Interviewer: A loop glutamate, flanked by a methionine and a pair of glycines, marks this site on bacterial ketosteroid isomerase. The binder is an antibody Fv.

The target sequence is: MTNLEKSTTLLKQAYAAFNARDMEGALSTMHADVEWPNGMEGGTVHGHEGVREYWTRQWGMINPHVGPVSFELDSSGSVVVGVHQVVRDLSGKILLDRMVQHVYSVKEGLIQSMTIRD

The starting design is: VH: QVQLQQSGPRLVRPSQTLSLTCAISGDSISNKYVNWSWIRQSPSRGLEWLGRTYYQSKWLDDYAVSVKSRITVNPDTSRNQFTLQLNSVTPEDTALYYCARRDYFYTRKTTLKEYWGQGTLVTVSS VL: QSALTQPASVSGSPGQSITISCTGTSSDVVLIGLVSWYQQHPDKAPKVLLYEVSKRPSGVSSRFSGSKSGNTASLTISGLQAEDQADYHCSSPALFGTRVFGGGTKLTVL

Predicted complex (target, then binder):
Amino acid sequence: MTNLEKSTTLLKQAYAAFNARDMEGALSTMHADVEWPNGMEGGTVHGHEGVREYWTRQWGMINPHVGPVSFELDSSGSVVVGVHQVVRDLSGKILLDRMVQHVYSVKEGLIQSMTIRD
Amino acid sequence: QVQLQQSGPRLVRPSQTLSLTCAISGDSISNKYVNWSWIRQSPSRGLEWLGRTYYQSKWLDDYAVSVKSRITVNPDTSRNQFTLQLNSVTPEDTALYYCARRDYFYTRKTTLKEYWGQGTLVTVSS
Amino acid sequence: QSALTQPASVSGSPGQSITISCTGTSSDVVLIGLVSWYQQHPDKAPKVLLYEVSKRPSGVSSRFSGSKSGNTASLTISGLQAEDQADYHCSSPALFGTRVFGGGTKLTVL
């Protein structure tokens, strides 16, 4: 398997776990010292505990779904994922439906960091 | 103790660029656990969040839709400060401008800390 | 119009409790569970009173409390004092990493 193919498999697993609300399944795709964006308030959360706390808060307020539709390497070796993002409120009303990019650093088979790019 | 000290001109002519500076003491602008924001206040609009900059492996920014075509918020690491640049101003941009530092909340082990500058009243008129 | 709606004014007598509401509109994407409340006295910058609906920063009196129900957050001030006379603002993150403020509420202590 190429490095892109291995990263794609990892990232598909991460997205599937997130969409299923499988917290530990999603965290298992990440380094212990992962840097993850706080899409609700801006800035960065750190490590598994930071991500767990952030997603627990998020899932108590909104119902996001993130569907990966494309995977590419950029010139720096980062993995650029095209993402169909749909966010609903807890009653099911659509709040947001858009395309975004997620840019991942994958090191030693685990997610090291992600940034969101419009 | 974190303090934010604002500076910049108080009068700007229409069509020109409004430029304000927020100098930081007691923290580093490169602190990856906070964001650096500009907010303005006017009688007609109340408080209006304009935008922010923050560091996440690189400098990132977010801007309010109402101003995003005209605004830039720039970090200056060598001077430990950040600036607001608002292009093509009109009299409707007359306001009291604040800078602010707001914690990101990564864990529940610390309370939120938020600091505001003293405010700078900027008038846009001929 | 702000994506967060507050009453323009509210009044109360010393010693009473008052409540100020902050409601997100259905057309705007605000995160009411992350609402913050600010107190602003004349000629001063806003000061944070509450964050994440109900959490108090160090040094904020327990007379200030917060709650939410549905898409409405509420600030309650108990044991109203003359120095509580000020403007009160709510603020919340919105989607795309932005923030919005409510229109503000003038509290008069009679």

How do they meet?

Designer: Every structure and outcome here is a computed prediction, not a measurement. With each chain numbered sequentially, that glutamate is target Glu41, and it forms a salt bridge with heavy-chain Arg102. The light chain covers neighbouring target Met40.

Interviewer: The first round is heavy-chain Gln56Asp, in CDR-H2. How does it fare?

Designer: It ranks worse than the start. The glutamine rests against target Pro37, Thr44 and Thr115 and hydrogen-bonds to the backbone of Met114. The aspartate variant has no reliable pose, so I can only infer that a short, charged group suits this spot poorly.

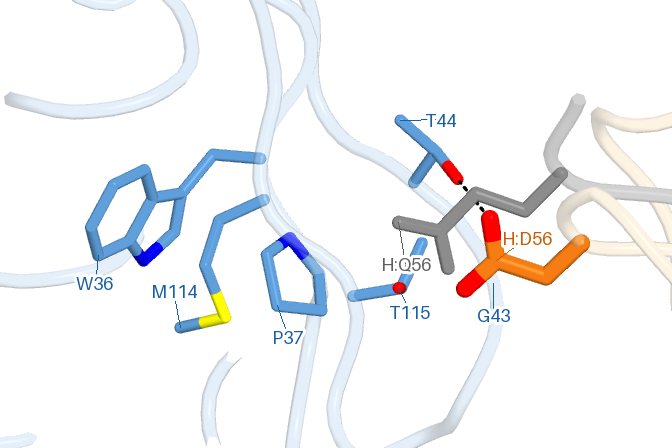
Heavy-chain Gln56Asp near target Pro37, Thr44, Met114 and Thr115, with the old side chain gray, the new one orange and target residues blue. Here and below, any dashes link polar atoms that lie close in one sampled model; a bond that most other predictions lack is treated as absent in the text.

Interviewer: What about light-chain Leu95Tyr, in CDR-L3?

Designer: That swap is predicted to weaken binding. The leucine lies against target Leu96, a simple hydrophobic pairing. With tyrosine the complex is uncertain, perhaps because the larger ring and its hydroxyl fit less well.

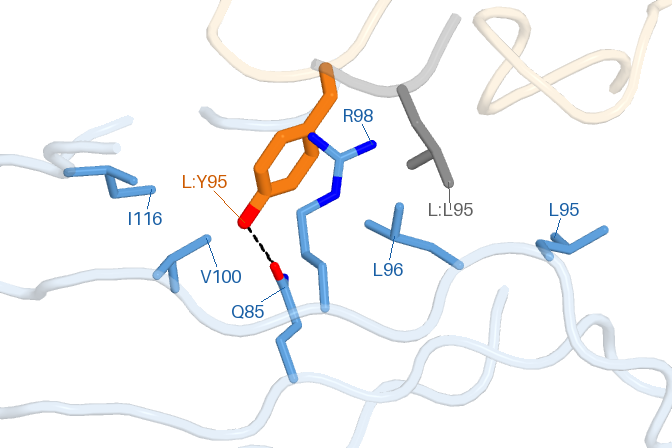
Light-chain Leu95Tyr beside target Leu95, Leu96 and Arg98.

Interviewer: And light-chain Glu52Ala, in CDR-L2?

Designer: It gives a poorer predicted binder, with no dependable placement. The glutamate sits near the like charge of target Glu41, but it also leans on target Arg57 and forms a salt bridge with it. Losing that pairing probably outweighs any relief from repulsion.

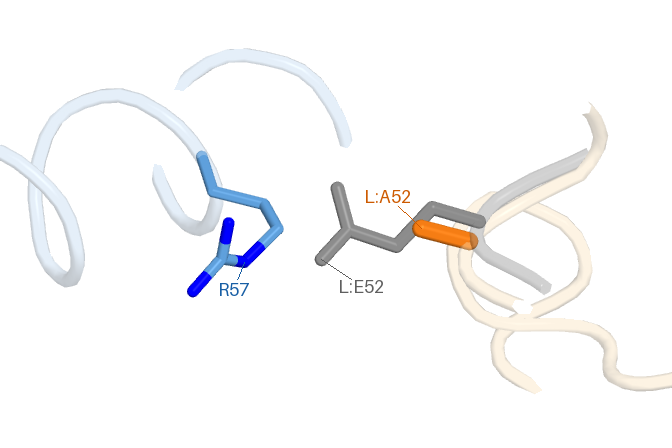
Light-chain Glu52Ala beside target Arg57.

Interviewer: What does heavy-chain Arg52Asn do in CDR-H2?

Designer: It ranks worse. The arginine hydrogen-bonds to the backbone of target Glu41 and lies against Gly42. Asparagine may be too short to do the same, though its modelled position is too uncertain to tell.

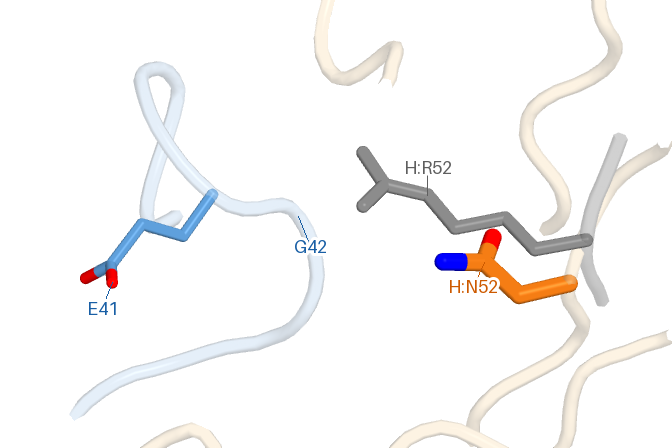
Heavy-chain Arg52Asn with target Glu41 and Gly42.

Interviewer: How about heavy-chain Asn35Asp, in CDR-H1?

Designer: Predicted binding weakens, and no clear pose emerges. The asparagine only grazes target Glu41. Aspartate has nearly the same shape, so the likely trouble is a negative charge replacing a hydrogen-bond donor beside that glutamate.

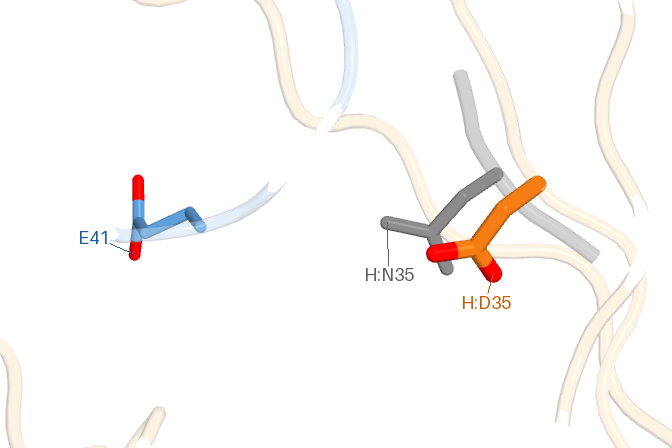
Heavy-chain Asn35Asp next to target Glu41.

Interviewer: In CDR-H3, what comes of heavy-chain Tyr104Arg?

Designer: It ranks worse than the start. The tyrosine lies along target Glu41, Gly42 and Gly43. Arginine might seem a natural partner for the glutamate, but the variant cannot be placed with confidence. A long, charged side chain may be hard to accommodate against this stretch of backbone.

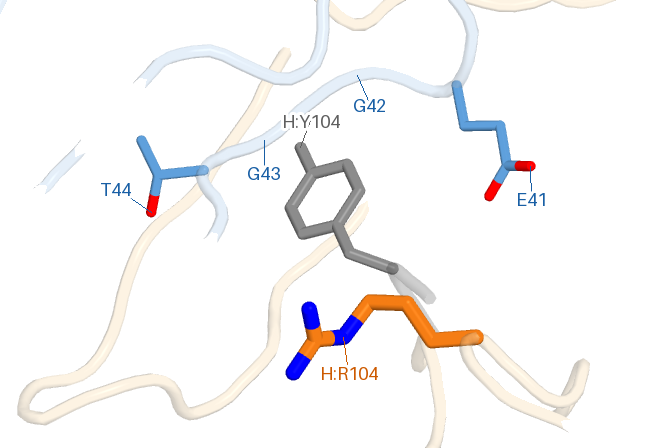
Heavy-chain Tyr104Arg along target Glu41, Gly42, Gly43 and Thr44.

Interviewer: And heavy-chain Arg108Tyr, in the same loop?

Designer: The result is a poorer predicted binder with an unsettled pose. The arginine makes a salt bridge with Glu53 on a target helix. Neutral tyrosine cannot supply that charge, which plausibly explains the drop.

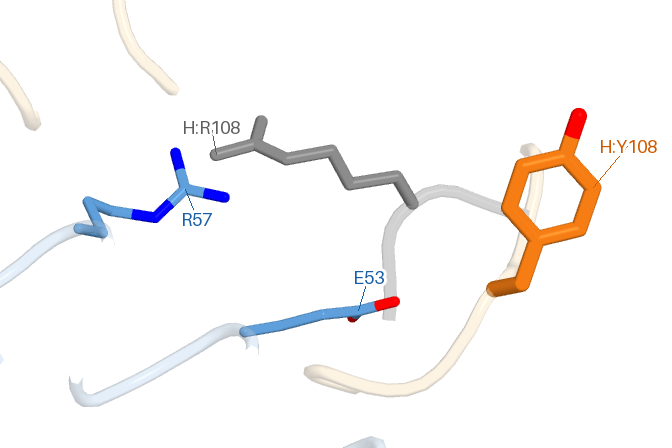
Heavy-chain Arg108Tyr near target Glu53 and Arg57.

Interviewer: What happens with light-chain Pro93Arg, in CDR-L3?

Designer: It ranks worse. The proline nestles against target Met40 and Glu41. There is no trustworthy structure for the arginine variant, but its length and charge may be unwelcome where a compact, nonpolar residue sits.

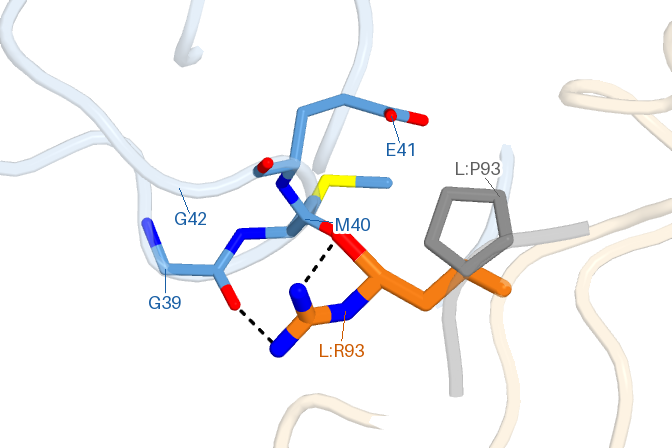
Light-chain Pro93Arg beside target Met40 and Glu41.

Interviewer: And light-chain Leu34Phe, in CDR-L1?

Designer: This is predicted to weaken binding, so the start remains the best design so far. The leucine touches target Met40, Glu41 and Met61. Phenylalanine is also hydrophobic, yet leaves the pose in doubt, suggesting that size and shape matter here.

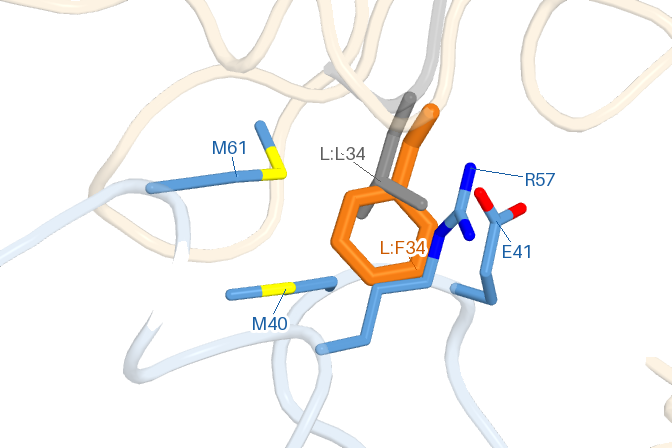
Light-chain Leu34Phe among target Met40, Glu41, Arg57 and Met61.

Interviewer: How does heavy-chain Leu60Lys, in CDR-H2, fare?

Designer: It ranks better and is carried forward. The leucine has no consistent contact with the target, whereas lysine hydrogen-bonds to the backbone of target Ile116. Meanwhile heavy-chain Gln56 loses its packing against target Thr44 and its bond to Met114. The long, flexible donor apparently gains more at this strand than those losses cost.

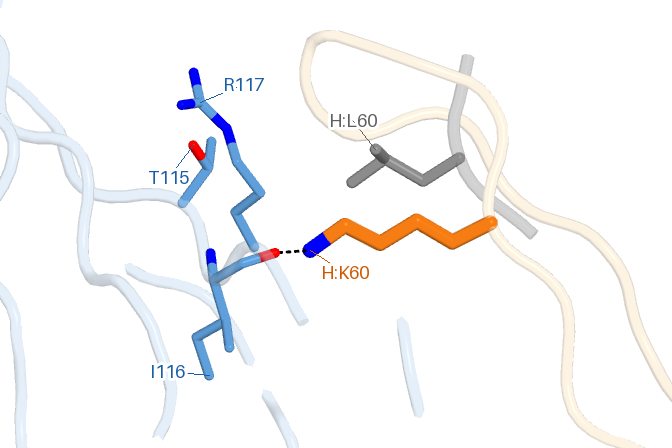
Heavy-chain Leu60Lys near target Thr115, Ile116 and Arg117.

Interviewer: On that design, what does heavy-chain Gln56Ser do?

Designer: It ranks about the same, so glutamine stays. Packing against target Pro37 gives way to a hydrogen bond from serine to target Thr44, and heavy-chain Lys32 stops packing against target Glu35. It looks like an even trade. Since small, neutral serine is tolerated, aspartate's earlier problem may be charge more than length, although the backgrounds differ.

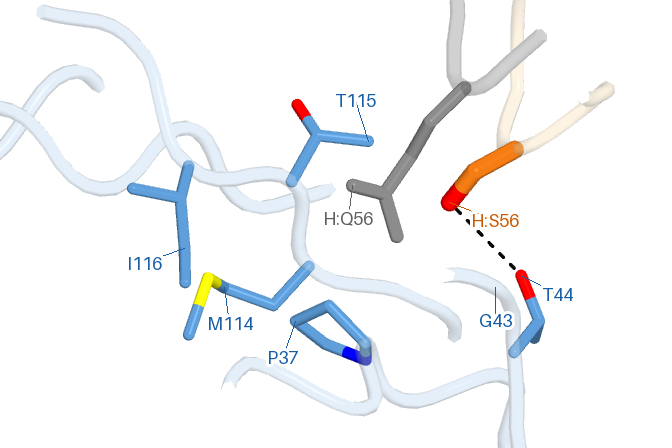
Heavy-chain Gln56Ser with target Pro37, Gly43, Thr44 and Thr115.

Interviewer: What about light-chain Phe96Asp, in CDR-L3?

Designer: It is predicted to strengthen binding, and joins heavy-chain Leu60Lys in the best design so far. The phenylalanine rests on target Leu96, while aspartate makes no lasting contact with the target. The contacts do not explain this gain.

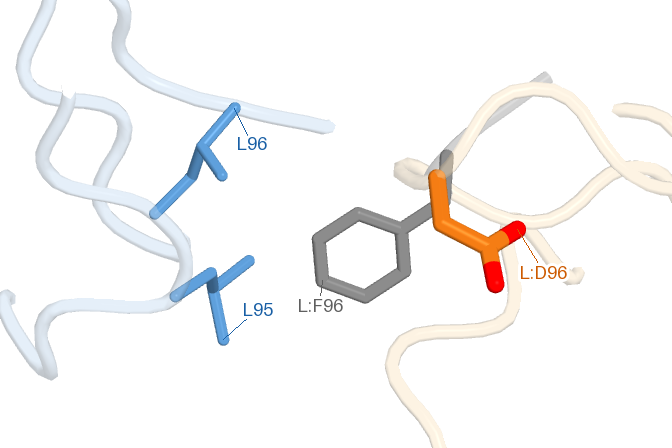
Light-chain Phe96Asp near target Leu95 and Leu96.

Interviewer: The next round is heavy-chain Tyr104Thr. How does it compare?

Designer: It ranks far better and is kept. In the preceding design, tyrosine just leans on target Glu41. Threonine sits against target Gly43 and hydrogen-bonds to the backbone of target Thr44, while its own backbone bonds to target Asn38.

Elsewhere, heavy-chain Tyr33 and Phe105 gain contact with target Val45, and heavy-chain Asn35 bonds to the backbone of target Gly42. Light-chain Leu34 loses its packing against target Glu41, and light-chain Glu52 is no longer close to that like charge. My inference is that a small, polar side chain lets the heavy chain settle closer against the target's exposed backbone than either tyrosine or arginine allows.

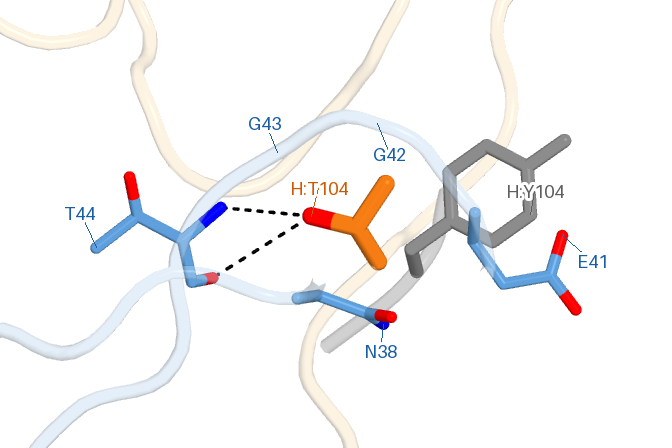
Heavy-chain Tyr104Thr among target Asn38, Glu41, Gly43 and Thr44.

Interviewer: With that in place, what comes of light-chain Pro93Ile?

Designer: The ranking is essentially unchanged, and proline stays. Proline now only brushes target Met40 and Glu41, while isoleucine presses against Glu41. Heavy-chain Thr104 gains contact with target Gly42, and light-chain Lys55 is no longer near the like charge of target Arg57. Against that, heavy-chain Tyr33 loses target Val45, and heavy-chain Asn35 loses its bond to target Gly42. These shifts seem to cancel, and a nonpolar residue appears acceptable where arginine, in the starting design, is not.

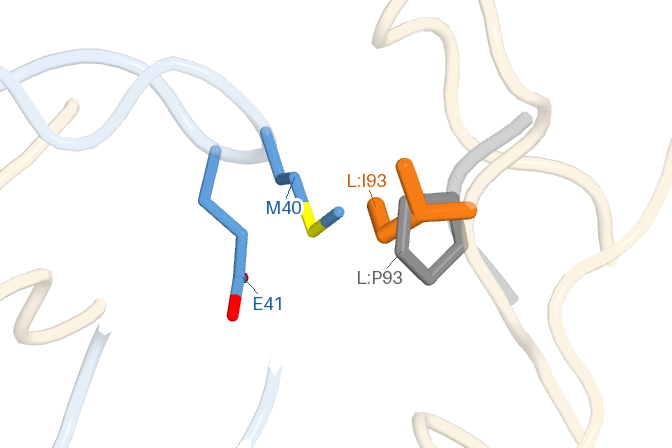
Light-chain Pro93Ile beside target Met40 and Glu41.

Interviewer: And heavy-chain Tyr33Leu, in CDR-H1?

Designer: It is a poorer predicted binder. The tyrosine spreads across target Glu35, Thr44, Val45 and His46, hydrogen-bonding to Glu35 and His46. Leucine keeps only the packing with Thr44 and Val45. A salt bridge appears between light-chain Asp28 and target Lys93, but apparently cannot make up for the missing ring and hydroxyl.

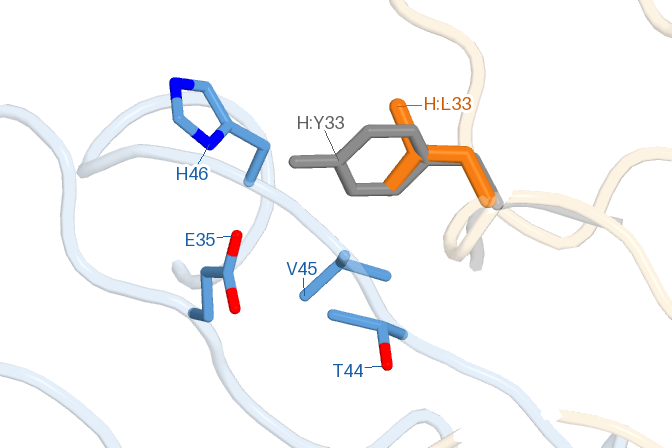
Heavy-chain Tyr33Leu with target Glu35, Thr44, Val45 and His46.

Interviewer: What does light-chain Gly33Thr do in CDR-L1?

Designer: It ranks worse. Glycine scarcely reaches target Met61, whereas threonine rests against it, but heavy-chain Tyr33 loses contact with target Val45. The added bulk may shift the binder, or the loop may need glycine's backbone freedom.

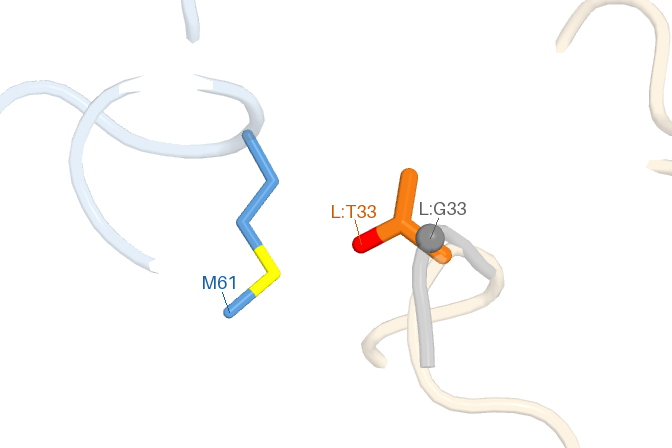
Light-chain Gly33Thr next to target Met61.

Interviewer: Which design is best overall?

Designer: The one carrying heavy-chain Leu60Lys/Tyr104Thr and light-chain Phe96Asp. It ranks far better than the start, and its interface is predicted with confidence.

Its sequence is: VH: QVQLQQSGPRLVRPSQTLSLTCAISGDSISNKYVNWSWIRQSPSRGLEWLGRTYYQSKWKDDYAVSVKSRITVNPDTSRNQFTLQLNSVTPEDTALYYCARRDTFYTRKTTLKEYWGQGTLVTVSS VL: QSALTQPASVSGSPGQSITISCTGTSSDVVLIGLVSWYQQHPDKAPKVLLYEVSKRPSGVSSRFSGSKSGNTASLTISGLQAEDQADYHCSSPALDGTRVFGGGTKLTVL

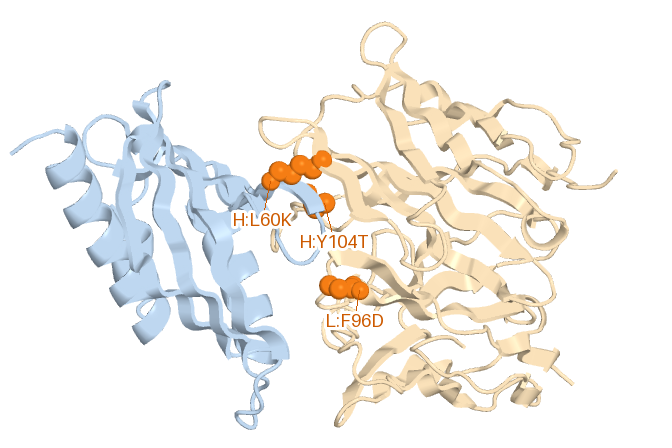
The whole final complex, with the target pale blue, the binder pale orange and the side chains that differ from the start as orange spheres.

Interviewer: So what does this target want from a binder?

Designer: The predictions favor hydrogen bonds to the target backbone from Glu41 to Thr44, supplied by heavy-chain Asn35, Arg52 and the small, polar Thr104, with a neutral polar residue at heavy-chain 56. Heavy-chain Arg102 and light-chain Arg99 pair with the charge of target Glu41.

Around that core, they favor the ring and hydroxyl of heavy-chain Tyr33 against target Glu35 and His46, a long donor at heavy-chain 60 for the backbone of target Ile116, and an acid at light-chain 52 for target Arg57. Leucine at light-chain 34 suits target Met40 and Met61. Aspartate is preferred to phenylalanine at light-chain 96, for unclear reasons.

They disfavor aspartate at heavy-chain 35 or 56, added bulk at light-chain 33, 34 or 95, and, at least in the starting design, tyrosine in place of heavy-chain Arg108. They also disfavor arginine at heavy-chain 104 or light-chain 93, even with target Glu41 close by: at those positions, fit appears to count for more than opposite charge.